# Substitutions in an antibody Fv against a HicB family antitoxin

The surface this antibody covered was mostly one face of a helix, with lysines toward one end, glutamates toward the other and a glutamine between them. Hydrophobic side chains from the helix, the N-terminus and a later strand lay alongside. The target was a type II toxin-antitoxin system HicB family antitoxin, possibly just one domain of it.

Target sequence: MKLTVDIHKGEKFFIARVPELGVTTQGKTRQEAKKNLKEAVQLHLESMVEYMIEKGNVKFSNNRVISLSK

Starting Fv: VH: QVQLVQSGAEVKKPGASVKVSCKASGYYFLYRKIHWVRQAPGQGLEWMGYIFPVLDSTEYNQKFKDRVTMTRDTSTSTVYMELSSLRSEDTAVYYCARYRQRHGSLDYWGQGTLVTVSS VL: DVVMTQSPLSLPVTLGQPASISCRSSQSADDGNGNSYLHWFQQRPGQSPRRLIYKISNRASGVPDRFSGSGSGTDFTLKISRVEAEDVGVYYCSQNYHNIVTFGGGTKVEIK

Predicted structure:
Amino acid sequence: MKLTVDIHKGEKFFIARVPELGVTTQGKTRQEAKKNLKEAVQLHLESMVEYMIEKGNVKFSNNRVISLSK
Amino acid sequence: QVQLVQSGAEVKKPGASVKVSCKASGYYFLYRKIHWVRQAPGQGLEWMGYIFPVLDSTEYNQKFKDRVTMTRDTSTSTVYMELSSLRSEDTAVYYCARYRQRHGSLDYWGQGTLVTVSS
Amino acid sequence: DVVMTQSPLSLPVTLGQPASISCRSSQSADDGNGNSYLHWFQQRPGQSPRRLIYKISNRASGVPDRFSGSGSGTDFTLKISRVEAEDVGVYYCSQNYHNIVTFGGGTKVEIK
């Protein structure tokens, strides 16, 4: 998976964003905004997968979908 | 059950490289980071870096940055740690460990791989 | 860089008695959002480390309730209320900062 990273200076903070995931963070420096974005993206991707399991539609083992028995 | 199964022990000469594998099972391989931690004989734990498989992104401890490479094979759910220009002080047990972002911590560890560097 | 200091380095304990291990960090474990990334690991002789406590006081799955963690800021404690023979090993505190992990030097717990 490849994601777009956009980092720019706002009024007082650097703004870092991944548009494909709708994740936006900020920081006092460019480096801090980038670090915050990395953490937020990792948490977002973890949460997406946990949500899919919680709905009971799929199970995951490694990279494979293990569908629930009907 | 989450398992991280590592490759077997290796004996290397100074100046060589070693590539240790860590095969993951029982969870979403792509969506959790795997960290590498080493332990020299009689010493504590030393963090080396991580790989995030879904993005193929890495971060390395600056101590190892010029000598370490972490890669993954998504088809086999396996990560690799390669350490080059080996020295005697690189003799250690090398562990892979899964990272849980929500906890901010390592939660499952591989069995370890002894790498011995000697003439 | 973050420096983690554990004390004592060696802790001989009588079976059935409590044990207490201290960990101090050169930098706060708090992320400013209510998270404190201070963790404890156990390494039994000849085994891999295993997670005991995450985020100061949360017991990992399968960890007996005789293990507890506490602390704040830069000072943290792991307690074993009644040491059992299986508790022999080395205990490490750990802190992460933006996914960079630092370990304490370890505390060796042994039965005297």

Nobody measured binding here; every structure and outcome came from computational prediction. Numbering runs sequentially along each chain, without an antibody numbering scheme. Binder residues are labelled heavy or light, and unlabelled residues belong to the target. Each step was built on and compared with the incumbent, the best design up to that point.

## Step 1: heavy L55->V

Heavy L55, in CDR-H2, packed against M1, L3 and L45. When it was shortened to valine, predicted binding went down. The variant had no reliable pose, so its contacts could not be read, but valine may have been too short to reach this hydrophobic patch. Leucine stayed.

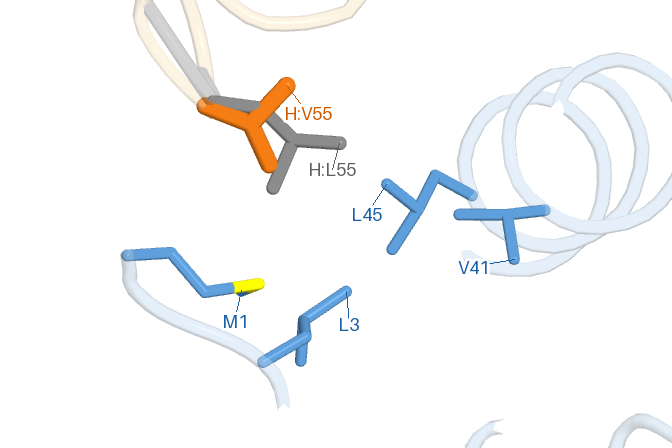
Heavy L55->V overlaid on the earlier pose near M1, L3, V41 and L45, with the old side chain gray, the new one orange and target residues blue. Each close-up shows one of several predicted models, with close polar atoms joined by dashes; the text counts only contacts that most of the models share.

## Step 2: heavy Y27->V, R32->Y and R100->N

In CDR-H1, heavy Y27 grazed F60. Heavy R32 in the same loop and heavy R100 in CDR-H3 both formed salt bridges with E46 and E50. The triple variant behaved as an improved binder in the prediction and became the incumbent.

Heavy Y32 packed on Q42 and E46, heavy N100 brushed the same pair, and heavy V27 still only grazed F60. The pose shifted: heavy K33 gained a hydrogen bond to the K38 backbone, while heavy V54 lost its backbone bond to M1. With heavy R102 already pairing with E50, the other arginines may have been surplus, though no single substitution could be credited.

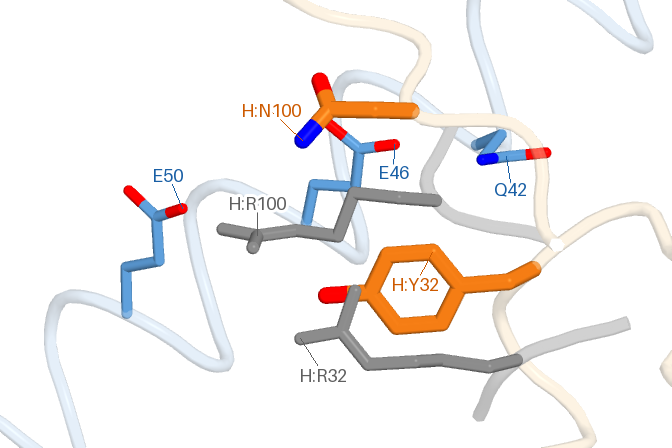
Heavy R32->Y and R100->N beside Q42, E46 and E50.

## Step 3: heavy F52->P

Heavy F52, in CDR-H2, lay against K38, V41 and Q42. With proline in place, the binder was predicted to underperform the incumbent badly. No dependable pose emerged. Proline probably gave up a broad packing surface and may also have distorted the loop, so phenylalanine was kept.

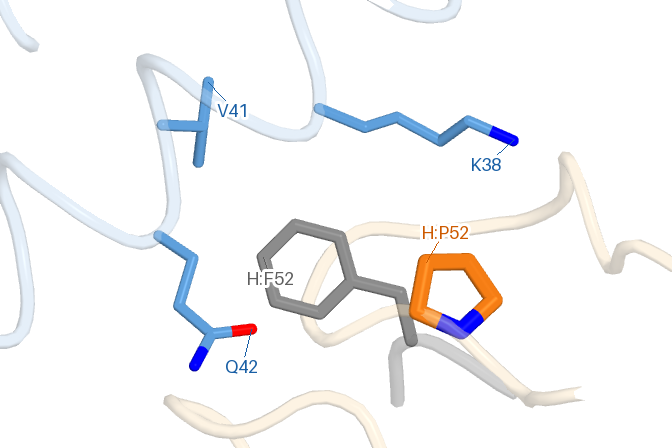
Heavy F52->P overlaid on the earlier pose, with K38, V41 and Q42.

## Step 4: heavy Y28->K, L30->Y and F52->L

In CDR-H1, heavy Y28 packed on V49 and V58, while heavy L30 had no consistent contact. Heavy F52 covered K38, V41 and Q42. The computed verdict was a large setback, and none was kept. The complex could not be placed with confidence. Lost packing at heavy 28 or 52 was a plausible cause, but this step could not separate the substitutions.

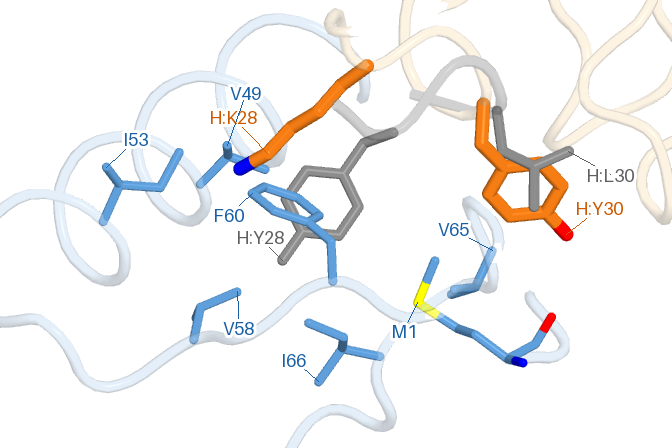
Heavy Y28->K and L30->Y overlaid on the earlier pose, near M1, V49, I53, V58 and F60.

## Step 5: heavy Y28->L

Here heavy Y28, resting on V49 and V58, was changed alone. With leucine there, expected binding dropped, and the incumbent stood.

Heavy L28 packed on V49 and I53 in a shifted pose. Heavy Y32 left Q42 and E46 for E50, and heavy Y31 lost M1. Leucine still found hydrophobic partners, so the cost may have come from the rearrangement around it.

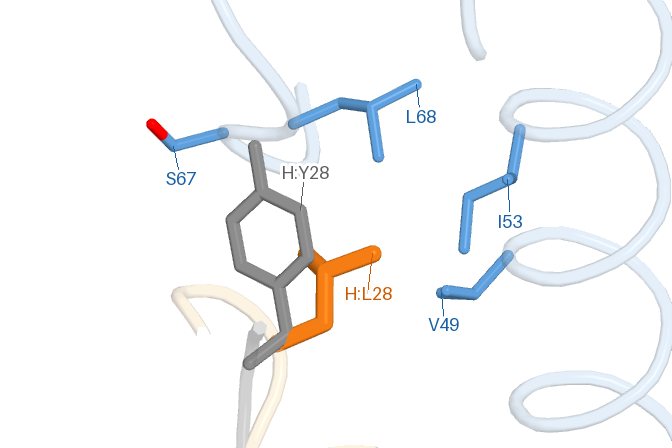
Heavy Y28->L near V49, I53, S67 and L68, with the old binder overlaid on the new pose.

## Step 6: light H98->K

Light H98, in CDR-L3, packed on K35 and hydrogen-bonded to E39. The lysine variant was modelled as a compromised binder and was dropped.

Light K98 lost the bond to E39 and put a positive charge near K35, which likely repelled it. The pose moved too, and although heavy Y28 and L30 picked up contacts, heavy Y32 came off Q42 and E46.

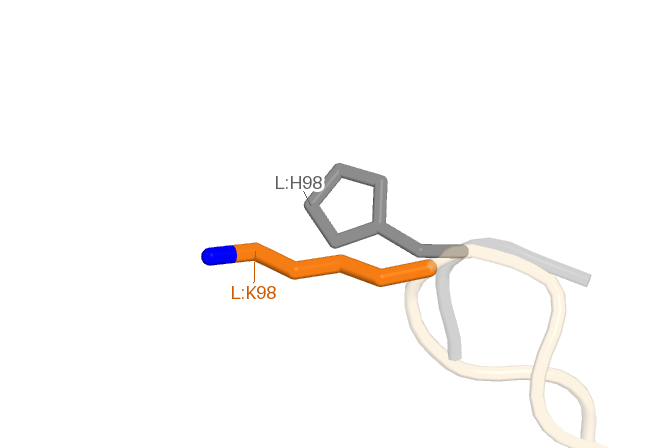
Light H98->K with the old binder overlaid on the new pose and no target residue close enough to draw.

## Step 7: heavy S57->M

Heavy S57, in CDR-H2, hydrogen-bonded to K38. With methionine in place, the binder fell far short of the incumbent in the prediction, and its pose became uncertain. A larger side chain without a hydroxyl presumably lost that bond and crowded the lysine. Serine remained.

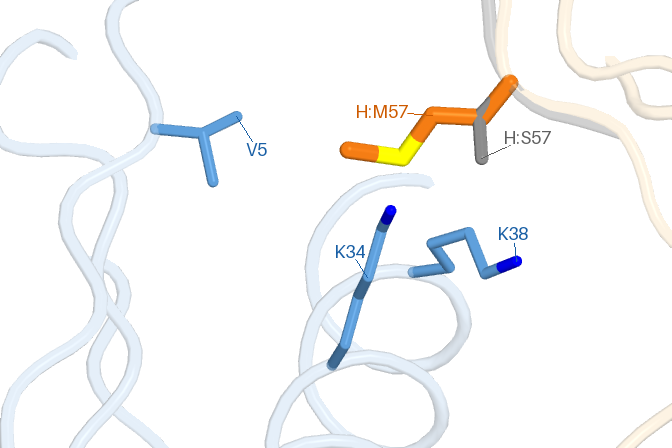
Heavy S57->M overlaid on the earlier pose, with V5, K34 and K38.

## Step 8: heavy K33->V, V54->Y and R102->H

Heavy K33, in CDR-H1, packed on K38 and hydrogen-bonded to its backbone and to Q42. Heavy V54, in CDR-H2, touched L3. Heavy R102, in CDR-H3, made a backbone hydrogen bond with E46 and a salt bridge with E50.

Together, the substitutions were a major predicted setback and were discarded. No credible pose remained. Removing polar anchors or adding bulk beside L3 could each have been responsible.

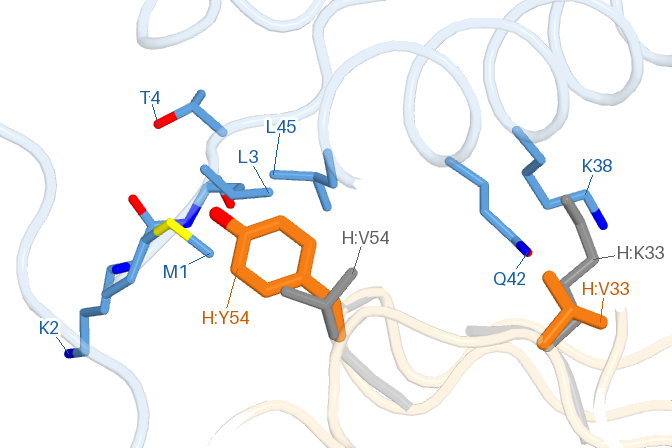
Heavy V54->Y and K33->V overlaid on the earlier pose, near M1, L3, K38, Q42 and L45.

## Step 9: heavy Y28->K

This substitution from step 4 returned on its own, again replacing the ring that lay on V49 and V58. Predicted binding fell sharply, with no trustworthy pose, and tyrosine stayed. A charge probably suited this hydrophobic patch poorly. Lysine alone could therefore have accounted for step 4, leaving the other two substitutions there unjudged.

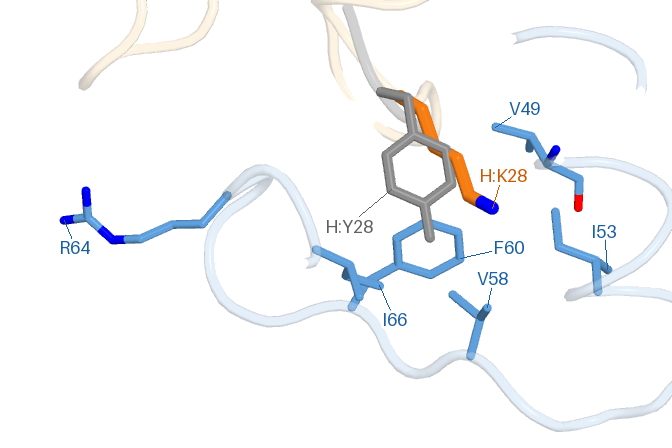
Heavy Y28->K overlaid on the earlier pose, among V49, I53, V58, F60, R64 and I66.

## Step 10: heavy R102->N

Heavy R102 engaged E46 through a backbone hydrogen bond and E50 through a salt bridge. The asparagine variant came out of the modelling as a severely compromised binder, without a settled pose, and was set aside. Asparagine, like the histidine in step 8, lacks arginine's reach and dependable charge, suggesting that this salt bridge mattered.

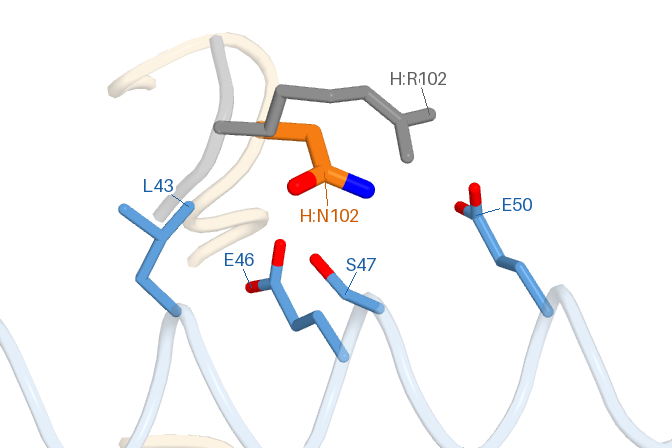
Heavy R102->N overlaid on the earlier pose, with L43, E46, S47 and E50.

## Step 11: heavy L55->V, heavy S57->F and light H98->S

Heavy L55 packed on L3, heavy S57 bonded to K38, and light H98 contacted K35 and E39. With all three replaced, the binder was expected to trail the incumbent by a wide margin, and nothing was carried forward. Its placement was unreliable. Each position had already suffered from a single substitution, so any of them might have contributed.

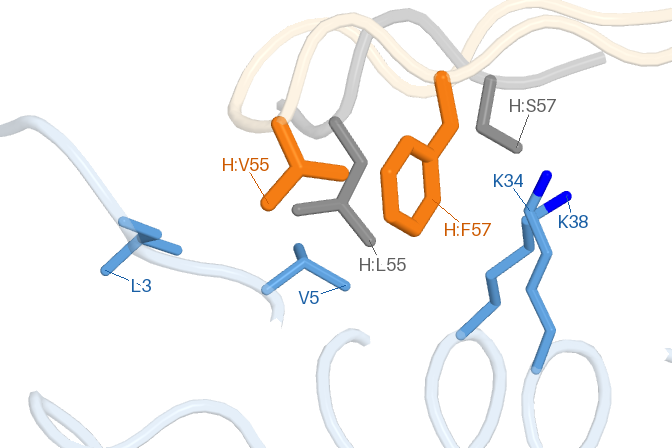
Heavy L55->V and S57->F near L3, V5, K34 and K38.

## Step 12: heavy Y28->I

Heavy Y28 still packed on V49 and V58. Swapping it for isoleucine was a predicted improvement, and this variant became the incumbent.

Heavy I28 only skimmed V49, and heavy Y32 lost its packing on Q42, so the contacts did not explain the gain. Since leucine had done worse, shape seemed to matter as well as hydrophobicity; isoleucine's branching near the backbone may have suited the loop.

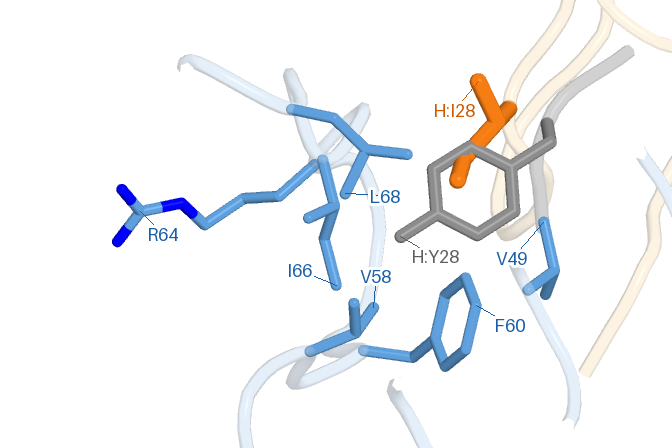
Heavy Y28->I among V49, V58, F60, R64, I66 and L68.

## Step 13: heavy Y50->S

Heavy Y50, in CDR-H2, packed on K38 and hydrogen-bonded to it. On changing it to serine, computed binding declined, so tyrosine was retained.

Heavy S50 made no lasting target contact, and heavy K33 lost its bond to the K38 backbone. Serine kept a hydroxyl but apparently could not deliver it far enough.

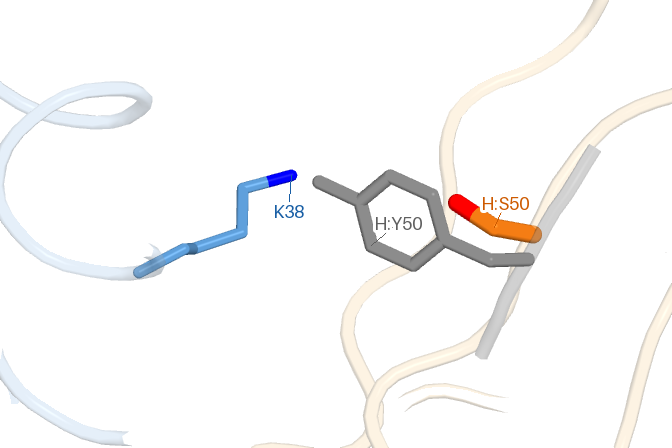
Heavy Y50->S beside K38.

## Step 14: heavy Y99->W

Heavy Y99, in CDR-H3, made a backbone hydrogen bond with Q42. The tryptophan variant was predicted to be an improved binder and took over as the incumbent. Heavy W99 kept the same bond and added no contact that explained the result. The larger ring might have supported the loop from within the antibody.

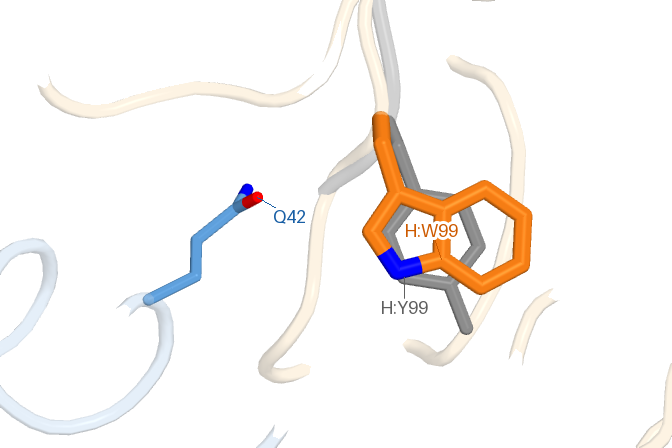
Heavy Y99->W beside Q42.

## Step 15: heavy Y32->Q

Heavy Y32 packed on Q42 and E46 in this incumbent. With glutamine in place, the modelled binder did far worse and had no convincing pose. A flexible polar side chain probably could not replace the flat ring against the helix. Tyrosine stayed.

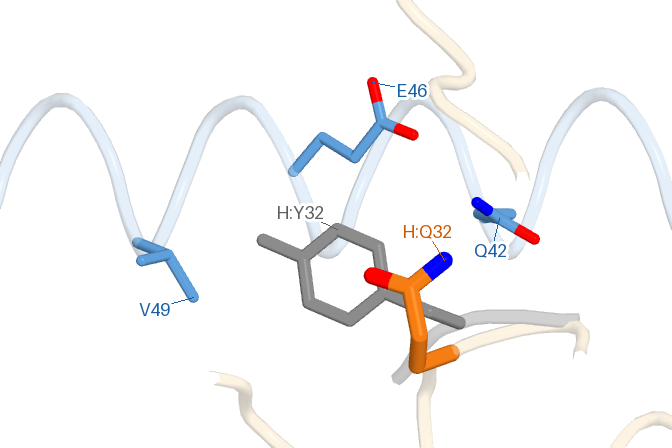
Heavy Y32->Q overlaid on the earlier pose, with Q42, E46 and V49.

## The resulting design

The best design came from step 14 and carried heavy Y27->V, Y28->I, R32->Y, Y99->W and R100->N. It was predicted to bind far better than the start, with a confidently modelled interface in which heavy I28 packed on F60 and V65.

Final Fv: VH: QVQLVQSGAEVKKPGASVKVSCKASGVIFLYYKIHWVRQAPGQGLEWMGYIFPVLDSTEYNQKFKDRVTMTRDTSTSTVYMELSSLRSEDTAVYYCARWNQRHGSLDYWGQGTLVTVSS VL: DVVMTQSPLSLPVTLGQPASISCRSSQSADDGNGNSYLHWFQQRPGQSPRRLIYKISNRASGVPDRFSGSGSGTDFTLKISRVEAEDVGVYYCSQNYHNIVTFGGGTKVEIK

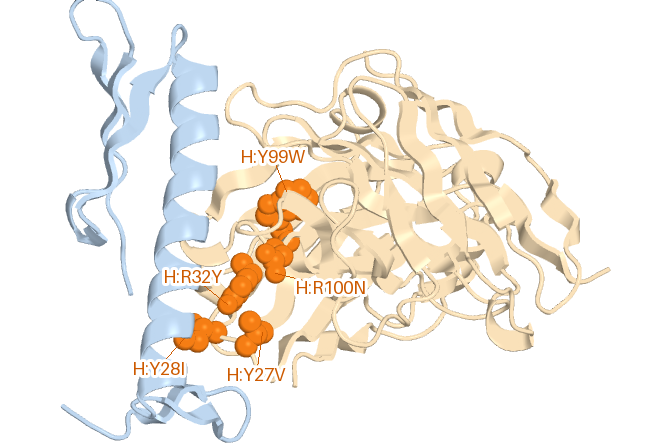
The whole final complex, with the target pale blue, the binder pale orange and side chains that differ from the start as orange spheres.

## What this target wanted

At the lysine end of the helix, the predictions favored surrounding K38 with hydrogen-bonding partners: a long tyrosine at heavy 50 and a small serine at heavy 57. Light H98 suited K35 and E39. Heavy E59 formed salt bridges with K35 and K38, though it was never varied.

In the middle, they favored aromatic rings at heavy 32 and 52 packing around Q42, and tryptophan at heavy 99. Heavy K33 and Q101 also held this stretch, but neither was tested alone. At the acidic end, arginine at heavy 102 was preferred for E50, while those at heavy 32 and 100 could be replaced as part of a combined change. The hydrophobic flanks favored leucine at heavy 55 and isoleucine at heavy 28.

The predictions argued against lysine at heavy 28 or light 98, leucine at heavy 28, proline at heavy 52, nonpolar bulk at heavy 57, and the smaller side chains tried at heavy 32, 50, 55 and 102.